Side-chain changes in a minibinder against a tautomerase family protein

The target was a tautomerase family protein from Gammaproteobacteria.

Target sequence: MPLLTFDLIEGRTEQEIKTLLDAAHRAVLRAFEVPERDRYQIVHENKAHHMVIDDTGLGLTRSRDLVVVRVYTSPRSEAQKQRFFAILQGELAEHCGLSGDDLMVSIISNQKGDWSFGRGVAQYLTGDL

Starting binder sequence: MSEAVFENIFQLMIDNIIRFEKADGKDKDAQTIVEDLFADVKKDGTPKQIARLEALNAVFEAIYAAKQ

A model of the two together, with the target as the first chain:
């Protein structure tokens, strides 16, 4: 099920965004073991002054390539989350050239019953999923 | 498995082996992470990647045995 939102500073081409989304989906599949068809991704392109993401005292060097990812999902284990962070950073570095200093990720956990994929139905509660 | 992903997994496994050792073998979360990472690379790694992780897993197994 995971729904991902990507906050980017504007400037990437359509192909660069496609490559980023494809890489992120591979990380979801690998870390969370969901069906390939469970792909839900929204990109928000922002003006640079609309994003303020400091280095959290970690000595990070954020650039205009900054990517902030929110992941809405049912509860995942500590192991799955650590794998996801590692795999996502590796995929984005290899395919997008993204520095690890430019990636921030937050996972927001909810319950299976909090999802409706369409038609006003909670498919996990009806047994349709 | 891509080399960038593998190198991140390799480092993550090292970090959690150290975490497990510092906890005198009693950190079950660190143990689970190490075991899951090893299984993950055995499933999807190249022969060279698997061989590198097997060496690291042998270190983990020695620590585990010593702490039982």
């Amino acid at each position: 099920m995971p729904l991902l939102t990507f906050d980017l500073i504007e400037g990437r081409t359509e192909q660069e965004i496609k490559t980023l989304l494809d890489a992120a989906h591979r990380a979801v599949l690998r870390a969370f073991e969901v069906p390939e068809r469970d792909r839900y991704q929204i990109v928000h392109e922002n003006k640079a002054h609309h994003m303020v993401i400091d280095d959290t005292g970690l000595g990070l060097t954020r650039s205009r390539d900054l990517v902030v990812v929110r992941v809405y999902t049912s509860p995942r284990s500590e192991a799955q989350k650590q794998r996801f962070f590692a795999i996502l950073q590796g995929e984005l570095a290899e395919h997008c050239g993204l520095s690890g200093d430019d990636l921030m990720v937050s996972i927001i956990s909810n319950q299976k019953g909090d999802w409706s994929f369409g038609r006003g139905v909670a498919q996990y509660l009806t047994g349709d999923l | 498995m891509s080399e960038a992903v593998f190198e991140n997994i390799f480092q993550l496994m090292i970090d959690n082996i150290i975490r497990f050792e510092k906890a005198d073998g009693k950190d079950k979360d660190a143990q689970t992470i190490v075991e899951d990472l090893f299984a993950d690379v055995k499933k999807d790694g190249t022969p060279k990647q698997i061989a590198r992780l097997e060496a690291l897993n042998a270190v983990f197994e020695a620590i585990y045995a010593a702490k039982q």

All structures and binding outcomes here came from computed models of the complex, and none was measured.

Given S2D and D29E together, the model expected essentially unaltered binding. These changes added an acid in a binder loop and lengthened one in helix 2. Neither the start nor the variant could be placed reliably on the target, so there were no contacts to compare. The start remained the incumbent, the best design so far and the basis for the next variant.

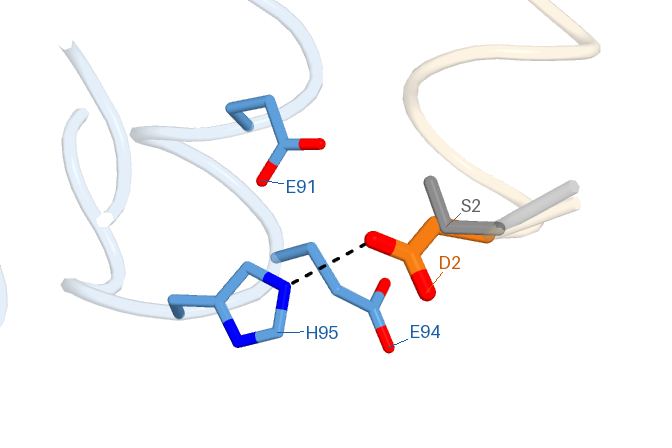
Binder change S2D, with the old side chain in gray, the new one in orange, and target residues E91, E94 and H95 in blue. The close-ups each come from a single predicted structure, whose polar contacts are dashed; the description keeps to bonds found in a majority of the models.

D40W, in the binder's helix 2, was predicted to leave binding about the same. The aspartate had no dependable placement, whereas the tryptophan lay against target R30, R83 and I87. These contacts did not explain the lack of benefit, and the change was not kept.

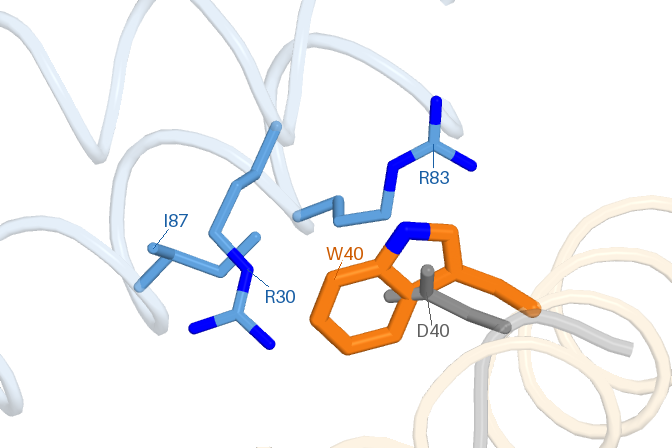
Binder change D40W with target R30, R83 and I87.

The variant carrying V5S and L12F behaved in the model as a poorer binder. Both changes lay in helix 1, one making a hydrophobic side chain polar and the other adding an aromatic ring. The binder's position was uncertain before and after, so contacts offered no explanation. Both were dropped.

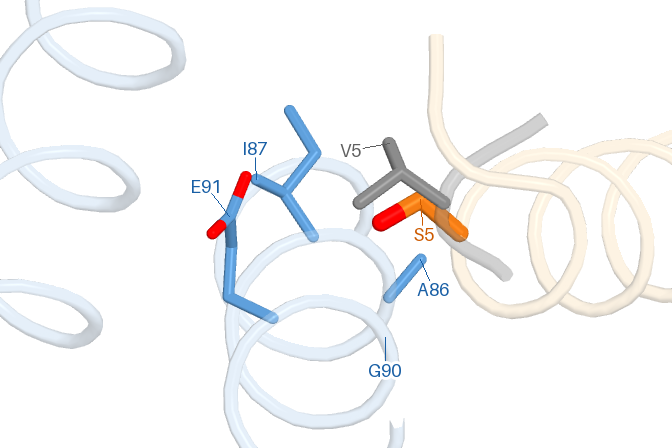
Binder change V5S with target A86, I87, G90 and E91.

I9L in the binder's helix 1 strengthened predicted binding. Where the incumbent had no settled position, the variant rested its leucine against target I87. Leucine is the same size as isoleucine but branches farther from the backbone, which may have suited both the helix and this hydrophobic neighbor. The variant became the incumbent.

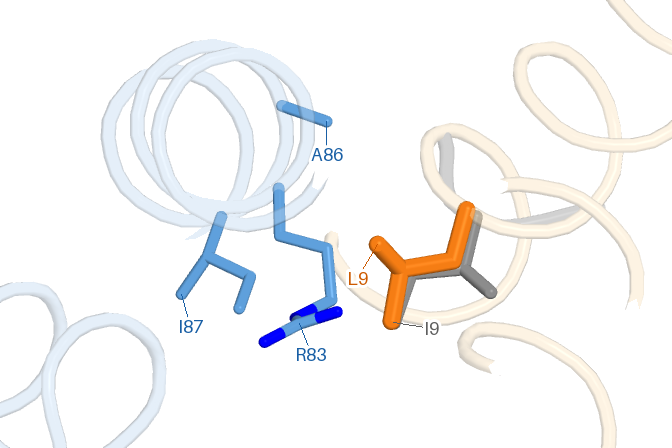
Binder change I9L with target R83, A86 and I87.

With N8I in helix 1, the model expected greatly diminished binding. The binder's asparagine had lain against target A86 and hydrogen-bonded to its backbone and to target Q89. An isoleucine side chain cannot form such bonds, which may be why the variant could no longer be placed reliably. N8 stayed.

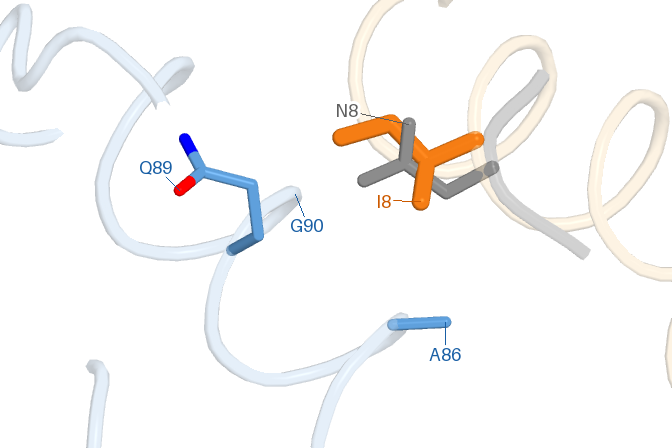
Binder change N8I with target A86, Q89 and G90.

L37V, in helix 2, was predicted to strengthen binding. Both leucine and valine leaned on target R83, but binder D40 now also met target R30. The shorter side chain perhaps let this part of the helix settle more favorably. L37V joined I9L in the incumbent.

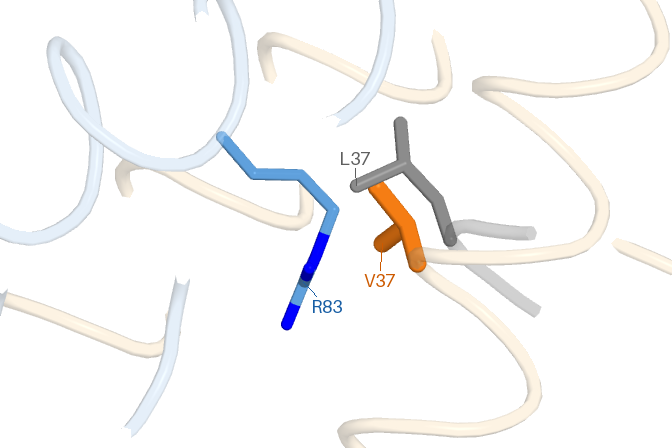
Binder change L37V with target R83.

Variant I33M behaved as a weaker binder in the prediction. At this helix 2 position, methionine touched target A79 and Q82 just as isoleucine had, so the contacts did not account for the loss. A longer, more flexible side chain may have been costlier to hold in place. The change was discarded.

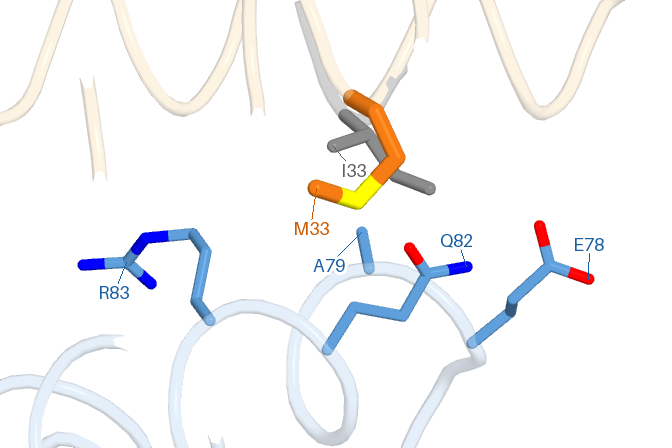
Binder change I33M with target E78, A79, Q82 and R83.

D29Y in the binder's helix 2 sharply weakened modelled binding. The aspartate had sat against target E78, bringing like charges close together. Tyrosine kept the contact and removed the repulsion, so the contacts alone left the result unexplained. One possibility was that the rigid, bulky ring fitted poorly here. The incumbent kept D29.

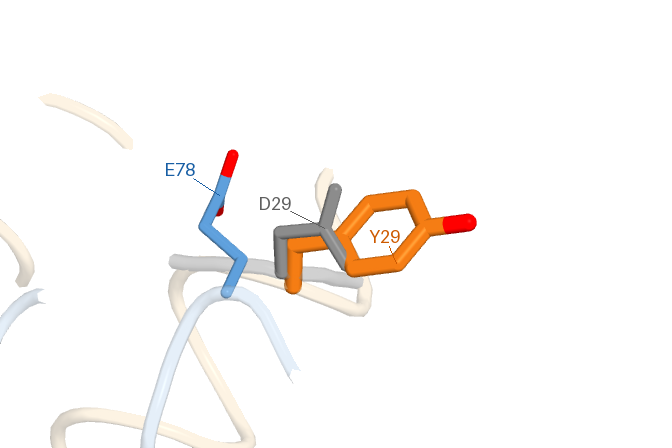
Binder change D29Y with target E78.

Given I33R, the model expected much weaker binding. Isoleucine had nestled against target A79 and Q82, but with arginine the binder had no trustworthy placement. Together with the methionine result, this suggested a site with little tolerance for long side chains, with charge a possible further burden. The incumbent stood.

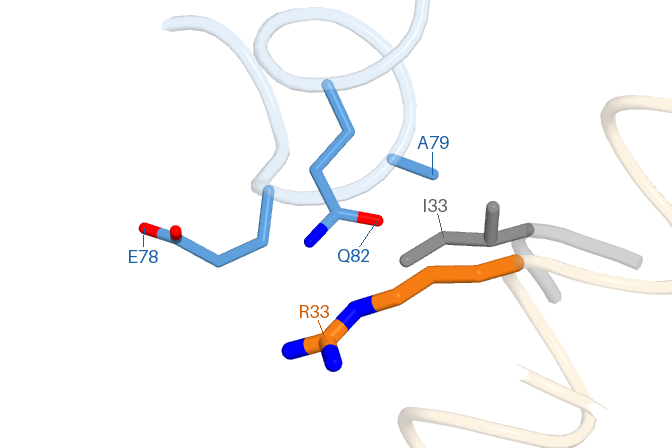
Binder change I33R with target E78, A79 and Q82.

In the computational screen, L9V was predicted to weaken binding. Leucine had reached from helix 1 to rest on target I87, whereas valine only grazed target A86 and I87. Valine is shorter and, like the original isoleucine, branches next to the backbone, so both reach and shape probably mattered. L9 was retained.

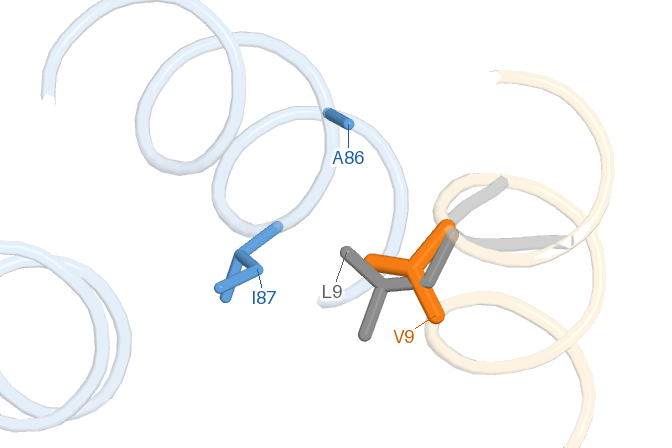
Binder change L9V with target A86 and I87.

Variant I33T behaved in the model as an improved binder. Threonine preserved the contact with target A79 and formed a hydrogen bond to target Q82, which isoleucine had merely rested against. Its compact pairing of a methyl and a hydroxyl seemed to suit this partly polar patch better than any of the larger residues tried. I33T was carried forward.

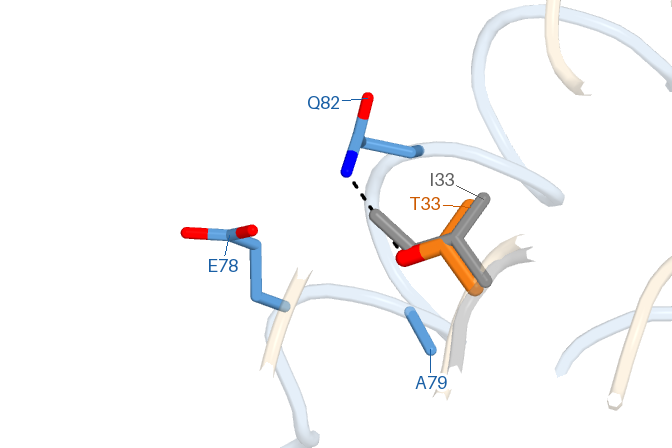
Binder change I33T with target E78, A79 and Q82.

T32V and D36E, both in the binder's helix 2, together strengthened predicted binding. Position 32 only brushed target A79, before and after. D36 had scarcely reached target A79 and R83, but E36, longer by a methylene, lay against A79 and formed a salt bridge with R83. The added reach offered a plausible explanation, although neither change was tested alone. Both entered the incumbent.

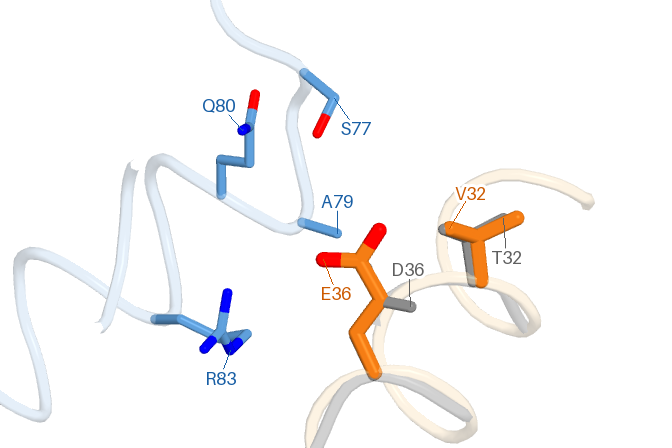
Binder changes D36E and T32V with target S77, A79, Q80 and R83.

For N8D, the model expected greatly diminished binding. Aspartate touched target A86 and Q89 and hydrogen-bonded to the backbone of target G90, while binder A4 gained a contact with target E94. However, the asparagine's hydrogen bonds to the A86 backbone and Q89 were gone. The two side chains are similar in shape, so losing the amide donor or adding charge was the likely cost. N8 stayed.

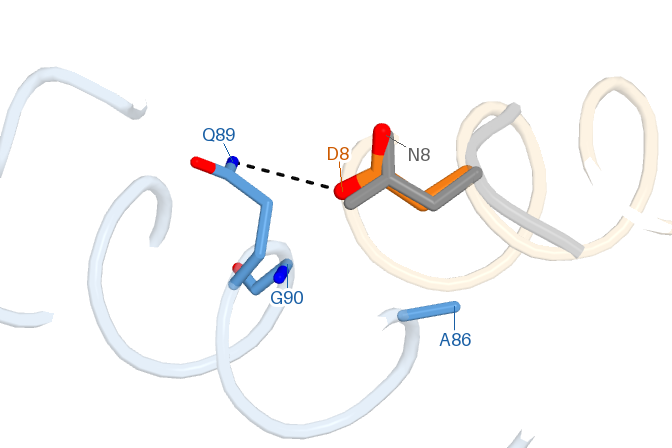
Binder change N8D with target A86, Q89 and G90.

N8I, now made on the updated incumbent, was predicted to weaken binding severely. This time the binder could be placed, with isoleucine against target A86 and Q89 but without the asparagine's hydrogen bonds. Helix 2 also lost packing, between binder E36, V37 and D40 and target A79, R83 and R30, respectively. This suggested that N8 helped seat the whole binder, and the change was rejected.

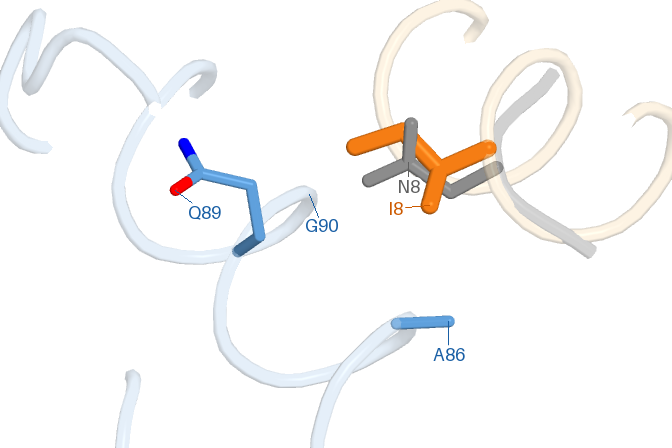
Binder change N8I with target A86, Q89 and G90.

Variant D29R behaved in the model as a binder roughly equivalent to the incumbent. Arginine stayed against target E78 and removed the like-charge pairing, but formed no salt bridge. As tyrosine had not helped either, that repulsion was apparently no major handicap. D29 remained.

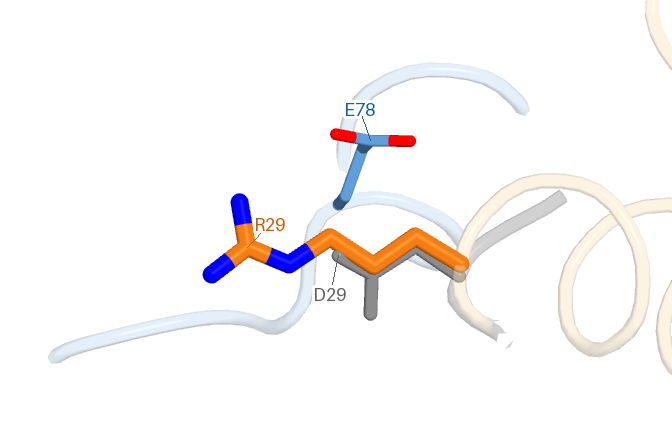
Binder change D29R with target E78.

V5W and D40T in the binder greatly weakened computed binding. V5, in helix 1, had fitted against target I87, G90 and E91, while D40, in helix 2, had packed against and salt-bridged to target R30 and R83. The variant could not be positioned with confidence. Crowding by tryptophan, loss of the acid, or both could have been responsible, and neither change was kept.

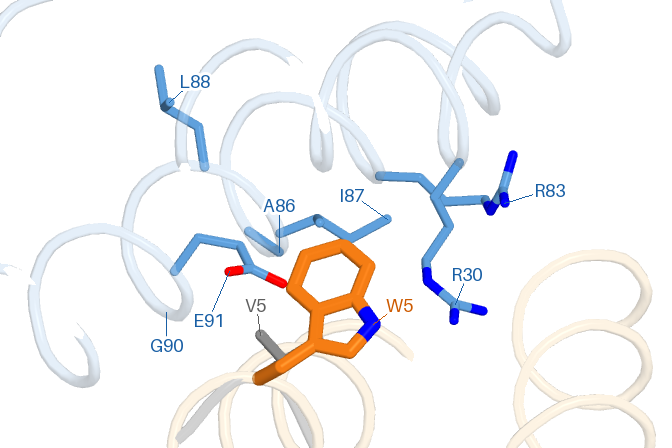
Binder change V5W, with the variant laid onto the earlier design's pose, beside target R30, R83, A86, I87, L88, G90 and E91.

Given V5S and D29K, the model expected diminished binding. Serine traded the valine's packing for hydrogen bonds to the backbone of target I87 and E91 and to the E91 side chain. Lysine touched target E78 without the aspartate's repulsion. Elsewhere, binder S2 gained a hydrogen bond to target E91 and binder L9 met target R83, but binder D40 lost its salt bridge to target R30. The new bonds, which compete with water, may not have repaid these losses, though the two changes were not separated. The incumbent stood.

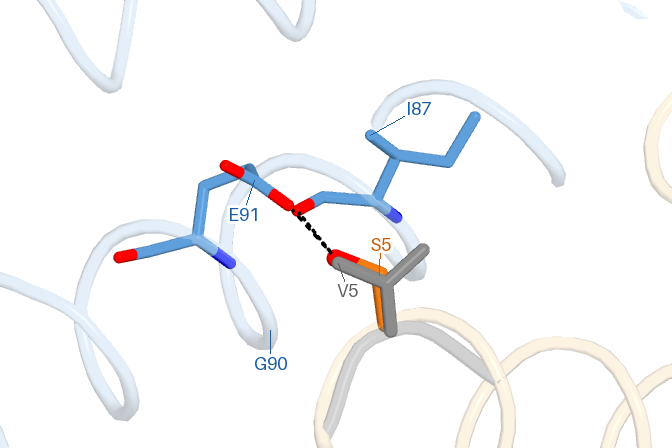
Binder change V5S with target I87, G90 and E91.

E36T was predicted to weaken binding. Threonine still touched target R83 but gave up the glutamate's salt bridge to it and the packing against target A79. Binder V37 also lost its contact with R83. This supported the idea that position 36 benefited from both length and negative charge, and E36 was kept.

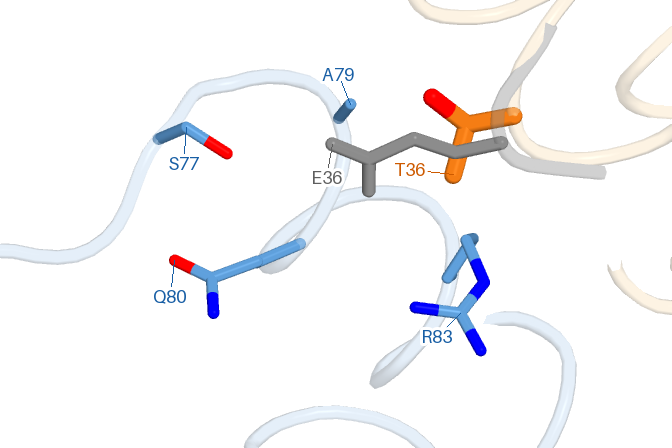
Binder change E36T with target S77, A79, Q80 and R83.

The best design overall carried I9L, T32V, I33T, D36E and L37V. Its predicted binding was far better than that of the start, and its interface was modelled with confidence.

Final binder sequence: MSEAVFENLFQLMIDNIIRFEKADGKDKDAQVTVEEVFADVKKDGTPKQIARLEALNAVFEAIYAAKQ

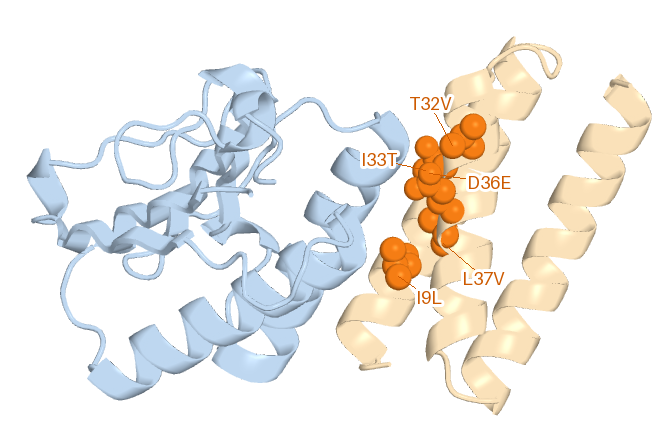
The whole final complex, with the target in pale blue, the binder in pale orange, and side chains that differ from the start as orange spheres.

The predictions favored two binder helices laid across a helical surface of the target. On helix 1, they favored an asparagine at position 8, bonding to the target's A86 backbone and Q89, with moderately sized hydrophobic residues nearby: V5 against target I87, G90 and E91, and L9 against I87. Binder L12 lay on target Q82 and R83 but was never changed alone. Binder N16 hydrogen-bonded to target Q82 and binder R19 paired with target E78, though neither was varied.

On helix 2, the predictions favored compact side chains at positions 33 and 37, with threonine bonding to target Q82 and valine resting on target R83. Acids met the target's arginines: binder E36 reached R83, D40 bridged R30 and R83, and the unvaried D44 paired with R30.

The predictions argued against replacing the amide at binder position 8, branching next to the backbone at 9, long side chains at 33, a short neutral residue at 36, and tyrosine at 29, where reversing the charge also brought no clear gain. Serine or tryptophan at 5 looked unfavorable too, but each was seen only alongside another change.